# Side-chain requirements for a minibinder against an anchovy NLRP1-like protein

A helical surface that mixes hydrocarbon side chains with amides, hydroxyls and charges poses a problem of balance: a binder must shield the nonpolar groups from water while leaving the polar ones solvated or paired. The site considered here is such a surface, on the NACHT, LRR and PYD domains-containing protein 1-like of Engraulis encrasicolus.

The target sequence, which may be a single domain of the protein, is: METDQQNLNRGQDNSQMVAAYLEEKKPEHIQSVTEVMPIADLLLAQRVIGQETYAKIKAATTSQNQMRLLFDGLHAAGAQGKLAFCTILHAKHPHLMQELWPAPPQ

The starting design is a helical minibinder of 73 residues: SSSEERERRRLRRWVRALQRRVRSLAEEYGDEEAARELRRIIAEFDASDDMSVDELIIILVRLFSIIFRVMNQ

Structure prediction before any mutation:
Amino acid sequence: METDQQNLNRGQDNSQMVAAYLEEKKPEHIQSVTEVMPIADLLLAQRVIGQETYAKIKAATTSQNQMRLLFDGLHAAGAQGKLAFCTILHAKHPHLMQELWPAPPQ
Amino acid sequence: SSSEERERRRLRRWVRALQRRVRSLAEEYGDEEAARELRRIIAEFDASDDMSVDELIIILVRLFSIIFRVMNQ
Repeated sequence: METDQQNLNRGQDNSQMVAAYLEEKKPEHIQSVTEVMPIADLLLAQRVIGQETYAKIKAATTSQNQMRLLFDGLHAAGAQGKLAFCTILHAKHPHLMQELWPAPPQ
Repeated sequence: SSSEERERRRLRRWVRALQRRVRSLAEEYGDEEAARELRRIIAEFDASDDMSVDELIIILVRLFSIIFRVMNQ
């Protein structure tokens, strides 16, 4: 088991680890995610982001700017919202999240 | 399409794996709220064998949310 290895095993540790993980991986996700709107759609449906943030993301002209705006919205979200994003991203782009969450079954 | 069908099968397997994990955690922690939420999710999941990719992802979000909450108490 790695350091902080079972991020979902300890509630307080898991909250801090999710936030720290997202901040550490933010530059990589900004560069890797090219279709942001499918993710934003789900985050809006889950009420992780509001209509104002969603509209800003939709209006942005590059995927990098869309992701930056999405991360701005996630910064304000609580741990549950950040977890929803990680889950959605892992489901849509399994290779980006393998280190934090178990890989989806094949 | 066959690509979408493969993705749906993958996500359904993941949903089933997480349902088992949530059930185990709810029992271990004696968390009746988690058990009730899981039963609702199972009922929704079992009521449809035709969920879209996005609907299955939302099921995963709900299951991970339960895990996180149970372990965050």

All structures and binding outcomes described here are computed predictions, and none has been measured. The starting binder lays helix 3 across the target, from target L42 and K92 at one end to target N14 and S15 at the other, while binder helix 1 lies near target H90 and A91. Each candidate makes a replacement in the binder and is compared with the baseline, the best design up to that point.

1. F64->R is predicted to improve binding. The phenylalanine, in helix 3, rests against target L83, T87 and W101, whereas arginine keeps only the T87 contact and adds a hydrogen bond to it. Elsewhere, binder L11 meets target A91, and binder N72 loses its hydrogen bond to target S15. A long, flexible chain with a polar tip may suit this partly polar patch better than a ring. The candidate becomes the baseline.

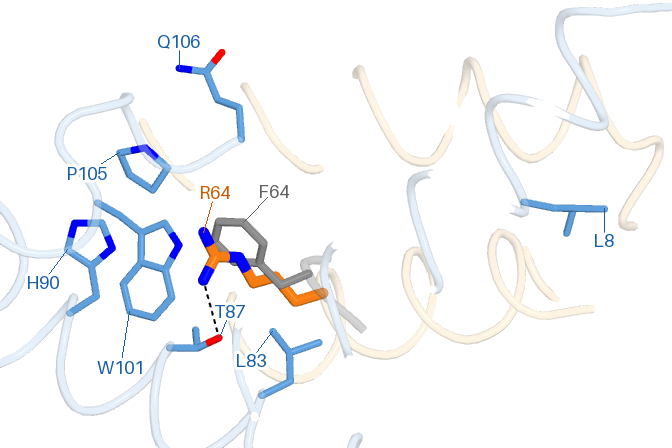
F64->R near target L83, T87, H90 and W101, with the old side chain in gray, the new one in orange and target residues in blue. Only one of the repeated predictions is pictured each time, with dashes for its possible hydrogen bonds; the description keeps to bonds found in a majority of the models.

2. With S65->R, the modelled interface deteriorates sharply. The serine in helix 3 hydrogen bonds to target Q80, but the arginine variant cannot be placed reliably on the target. Arginine can also donate hydrogen bonds, so the likelier difficulty is fitting its length and charge into a close approach.

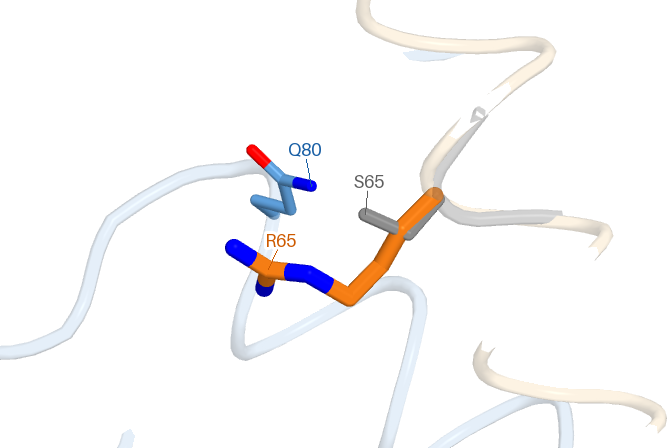
S65->R, overlaid on the baseline pose, beside target Q80.

3. I57->N is predicted to be strongly deleterious. This helix 3 isoleucine sits among target L42, I88, A91 and K92, and no dependable binding mode emerges with asparagine. Those residues, counting the hydrocarbon stem of the lysine, form a nonpolar patch where an amide would probably shed water without finding partners in return.

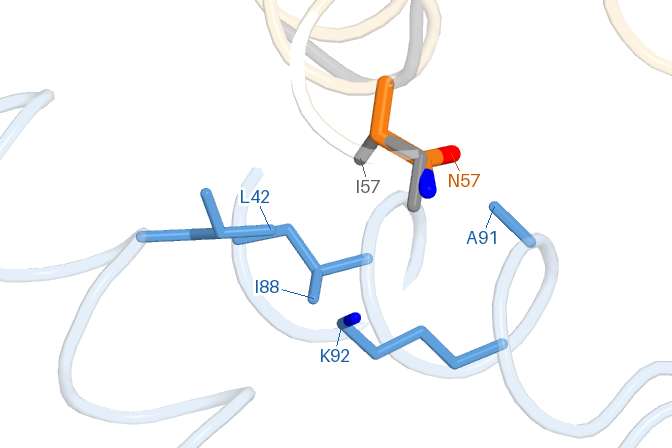
I57->N, overlaid on the baseline pose, among target L42, I88, A91 and K92.

4. S52->T is predicted to be neutral. Neither serine nor threonine makes a lasting contact with the target from this loop, so the added methyl group appears to matter little. Serine is retained.

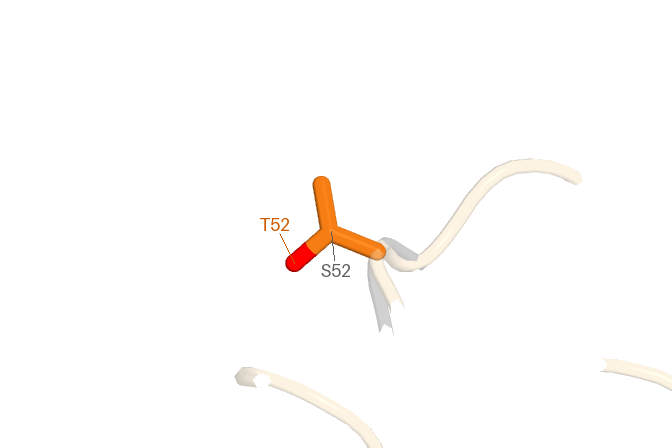
S52->T, with no target residue near enough to be shown.

5. Predicted affinity decreases greatly with E7->L. The glutamate in helix 1 only grazes target A91, yet the leucine variant has no well-defined position on the target. So slight a contact does not explain the loss, although the charge may have a role within the arginine-rich binder helix.

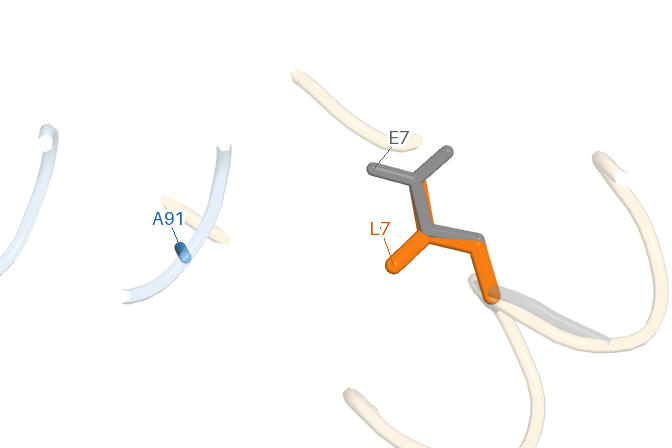
E7->L, overlaid on the baseline pose, near target A91.

6. W14->I leaves predicted binding essentially unchanged. Tryptophan extends from helix 1 over target H90, A91 and P105, while isoleucine merely brushes target P104. The packing of the indole ring therefore seems to contribute less than its size suggests. The baseline keeps tryptophan.

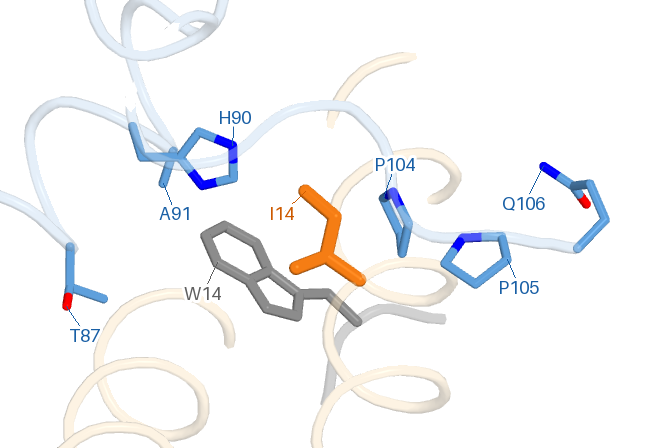
W14->I with target residues including H90, A91, P104 and P105.

7. V61->N is predicted to impair binding. Valine, midway along helix 3, lies against target A84, T87 and I88. Asparagine contacts target Q46, A84 and T87 and hydrogen bonds to Q46 and T87, but gives up I88; binder R64 also gains a hydrogen bond to target H90. The new bonds apparently fail to repay the cost of desolvating an amide and losing nonpolar packing.

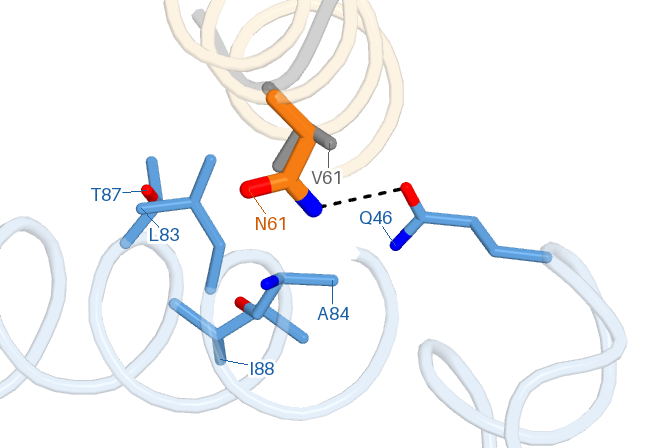
V61->N among target Q46, L83, A84, T87 and I88.

8. The L60->F candidate is predicted to bind far more weakly. Leucine in helix 3 makes only glancing contact with target T87 and A91, and the phenylalanine variant yields no reliable complex. Light contact need not mean spare room: the larger, rigid ring may crowd the interface or the binder's own helices.

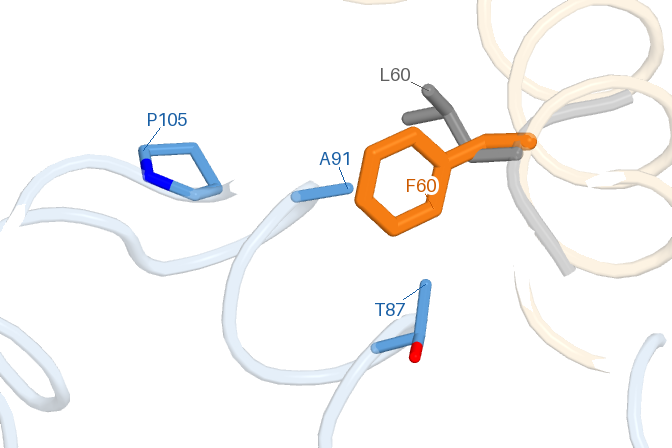
L60->F, overlaid on the baseline pose, near target T87, A91 and P105.

9. With V53->A, predicted affinity increases. Neither residue, at the start of helix 3, is in sustained contact with the target, so the contacts offer no explanation. Alanine favors a helix more than beta-branched valine does and may steady the segment carrying binder D54, which forms a salt bridge with target K92. The baseline now carries F64->R + V53->A.

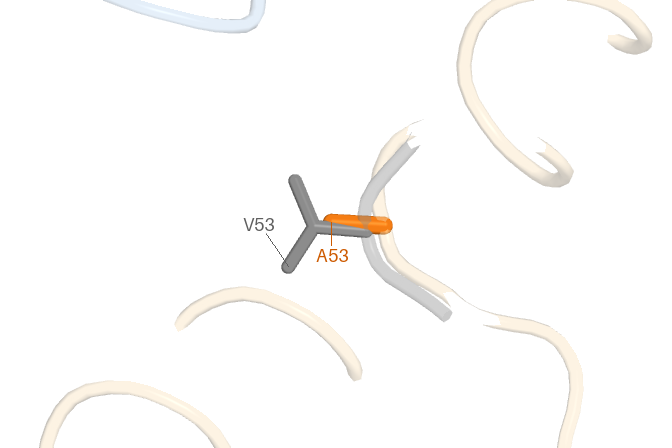
V53->A, with no target residue within drawing distance.

10. I58->W is predicted to impair binding severely. Isoleucine in helix 3 touches both target L42 and Q46, but tryptophan retains only Q46. Binder R13 gains a hydrogen bond to the backbone of target Q106 and binder R64 reaches target W101, while binder R10 and F68 lose target P94 and A79, respectively. Such scattered changes suggest that the bulky indole shifts the seating of the whole binder.

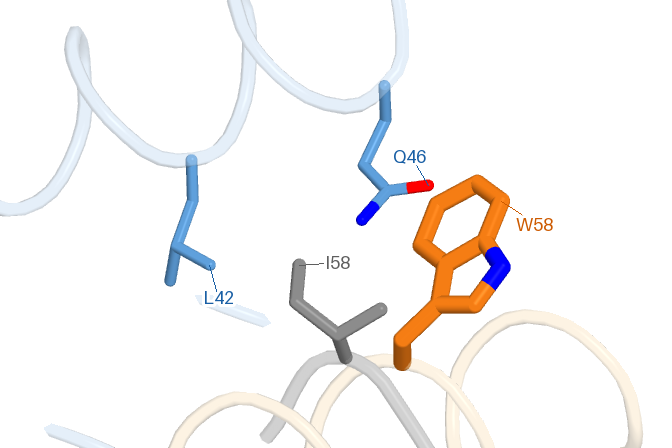
I58->W beside target L42 and Q46.

11. The modelled interface deteriorates with F68->H. Late in helix 3, phenylalanine covers target N14, S15, A79, Q80 and L83. Histidine lies against target D13, S15 and L83 and hydrogen bonds to Q80, leaving N14 and A79. Binder R64 also gains target W101, and binder R10 loses target P94. Despite its polar rim, this patch seems to prefer the larger, nonpolar ring.

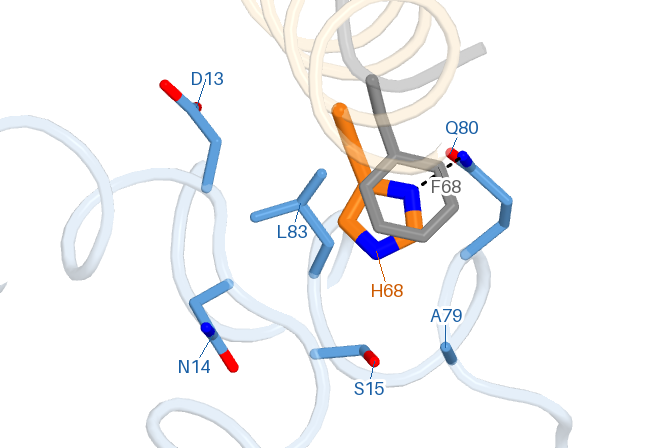
F68->H among target D13, N14, S15, A79, Q80 and L83.

12. S48->N has no appreciable effect on predicted affinity. One small polar residue replaces another in a binder loop, and neither engages the target consistently. The replacement is not carried forward.

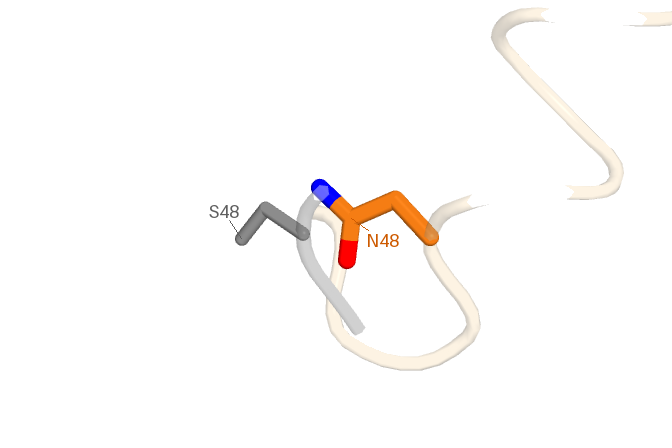
S48->N, with no target residue close enough to appear.

13. R69->E is predicted to be neutral. Arginine in helix 3 scarcely reaches target Q80, whereas glutamate forms a hydrogen bond with it. That bond may simply substitute for bonds to water, giving little net gain, and the baseline keeps arginine.

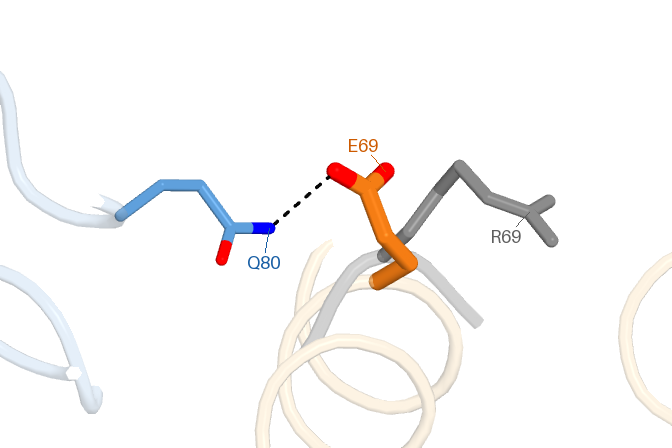
R69->E beside target Q80.

14. The L18->A candidate is predicted to bind more tightly. Neither side chain holds a contact with the target from this helix 1 position, but the interface rearranges. Binder W14 gains target P94 and loses A91, binder L60 settles against target T87, and binder R64 hydrogen bonds to target H90. Binder R10 and F68 release target P94 and Q80, respectively. The smaller residue may let the helices sit differently, an indirect effect. It joins the baseline.

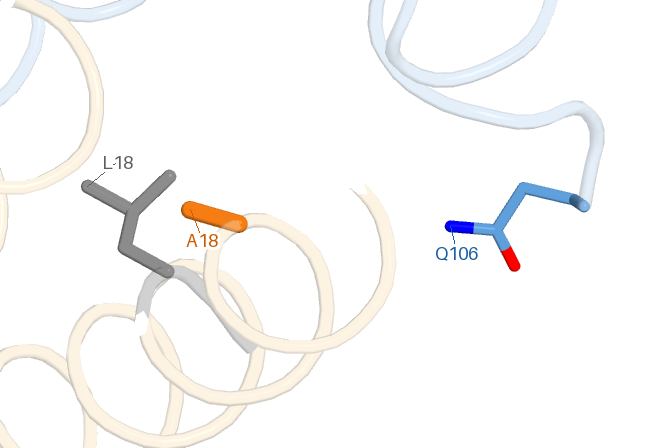
L18->A with target Q106.

15. With I58->L, predicted affinity holds steady. Leucine preserves the contacts with target L42 and Q46, and binder W14 regains target A91. Set beside the tryptophan result, this suggests that the position needs a medium-sized aliphatic group but tolerates different branching. Isoleucine stays.

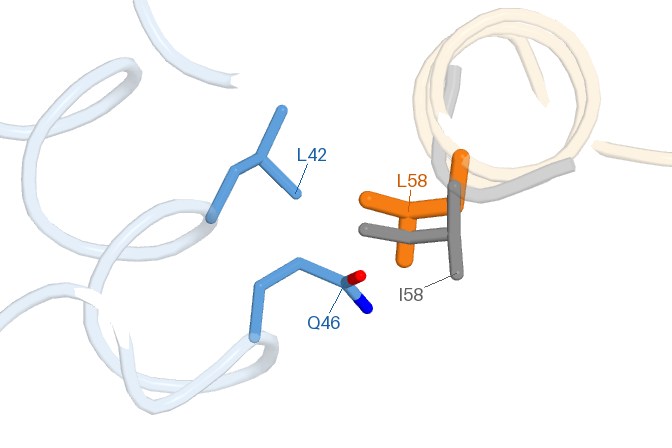
I58->L beside target L42 and Q46.

16. E7->M is predicted to be highly deleterious. Glutamate again has only marginal contact with target A91, and the placement of the methionine variant is uncertain. The contacts leave this unexplained, but the similar results for branched leucine and flexible methionine point to lost charge or polarity more than to shape.

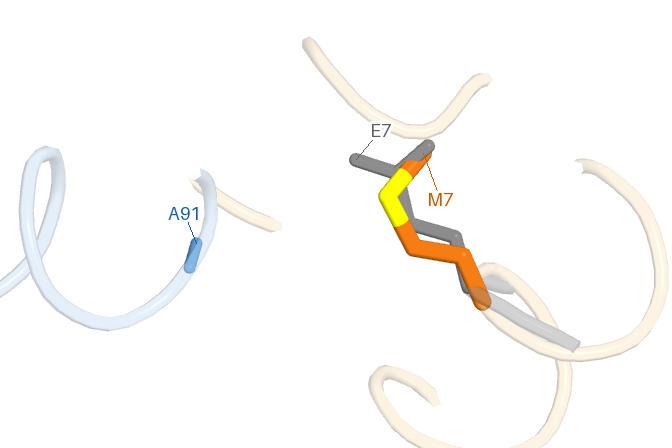
E7->M, overlaid on the baseline pose, near target A91.

17. On L60->Q, the modelled interface deteriorates markedly. Glutamine lies against target T87 just as leucine now does, and binder V61 and F68 gain target I88 and Q80, respectively. Helix 1, however, loosens: binder R10 loses its hydrogen bond to the backbone of target A91, binder L11 leaves that same alanine, and binder W14 leaves target H90. Leucine may support helix 1 in a way that neither a polar amide nor the larger phenylalanine can.

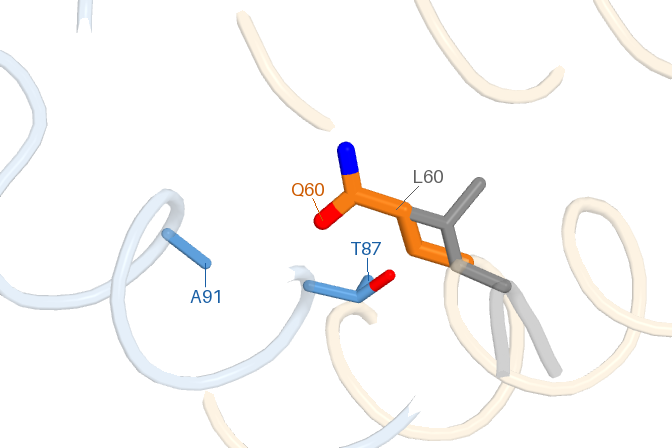
L60->Q near target T87 and A91.

18. Predicted affinity decreases with R64->H. Both residues contact target T87 and W101, but histidine hydrogen bonds to T87 where arginine reaches target H90. The backbone of binder S65 also loses its hydrogen bond to target Q80, while binder W14 gains target A91. Hydrogen bonding alone thus seems insufficient, and the reach or charge of arginine probably matters.

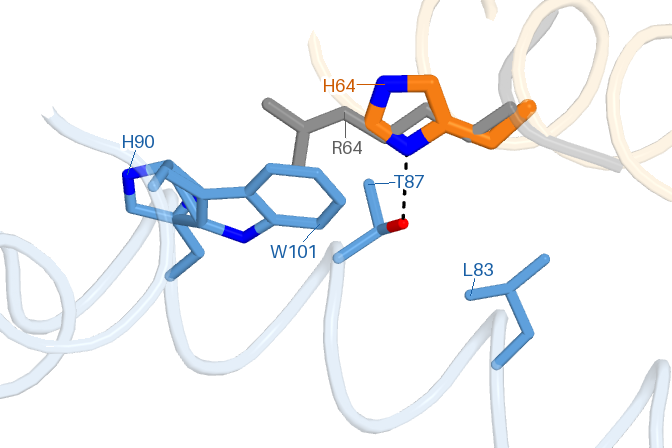
R64->H among target L83, T87, H90 and W101.

19. R21->K makes little difference to predicted binding. The replacement conserves a positive charge in helix 1, and neither side chain has a persistent partner on the target. The baseline is unchanged.

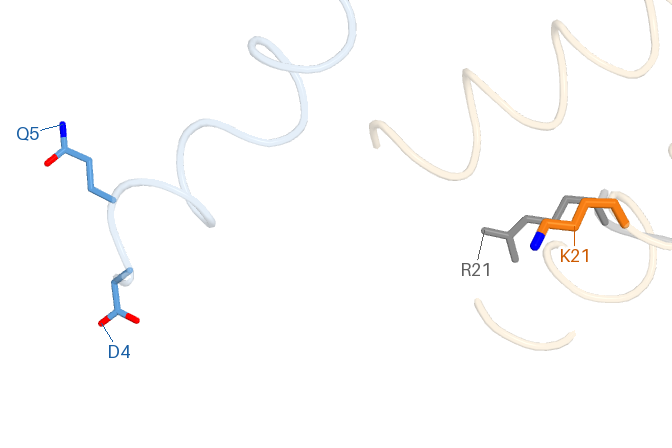
R21->K with target D4 and Q5.

The best design overall carries L18->A + V53->A + F64->R. It is predicted to bind much more tightly than the starting design, and its interface is modelled with confidence.

Its sequence is: SSSEERERRRLRRWVRAAQRRVRSLAEEYGDEEAARELRRIIAEFDASDDMSADELIIILVRLRSIIFRVMNQ

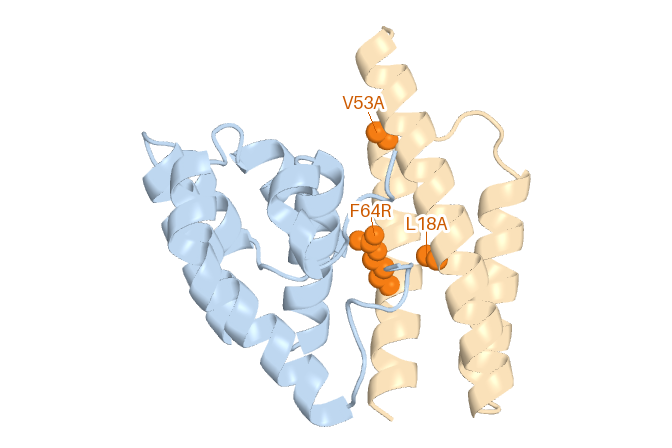
The whole final complex, with the target in pale blue, the binder in pale orange and the side chains that differ from the start as orange spheres.

The predictions favor a binder whose helix 3 presents a nonpolar strip of closely matched size. Binder I57 fills the patch formed by target L42, I88, A91 and K92, and binder V61 covers target A84 and T87. Isoleucine or leucine at binder position 58 meets target L42 and Q46, binder L60 lies against target T87, and binder F68 spans target N14, S15, A79 and L83. The favored polar residues alongside this strip are arginine at binder position 64, reaching target T87, H90 and W101, and a small serine at 65, paired with target Q80. The salt bridge from binder D54 to target K92 persists, although its contribution is untested.

Away from that strip, the predictions favor alanine at binder positions 18 and 53 and glutamate at 7, for reasons the contacts do not establish, and are indifferent to the replacements tried at 14, 21, 48, 52 and 69. They argue against aromatic bulk at 58 or 60, arginine at 65, histidine at 64 and nonpolar residues at 7. They also disfavor polar side chains at 57, 60, 61 and 68, even where these form new hydrogen bonds to the target.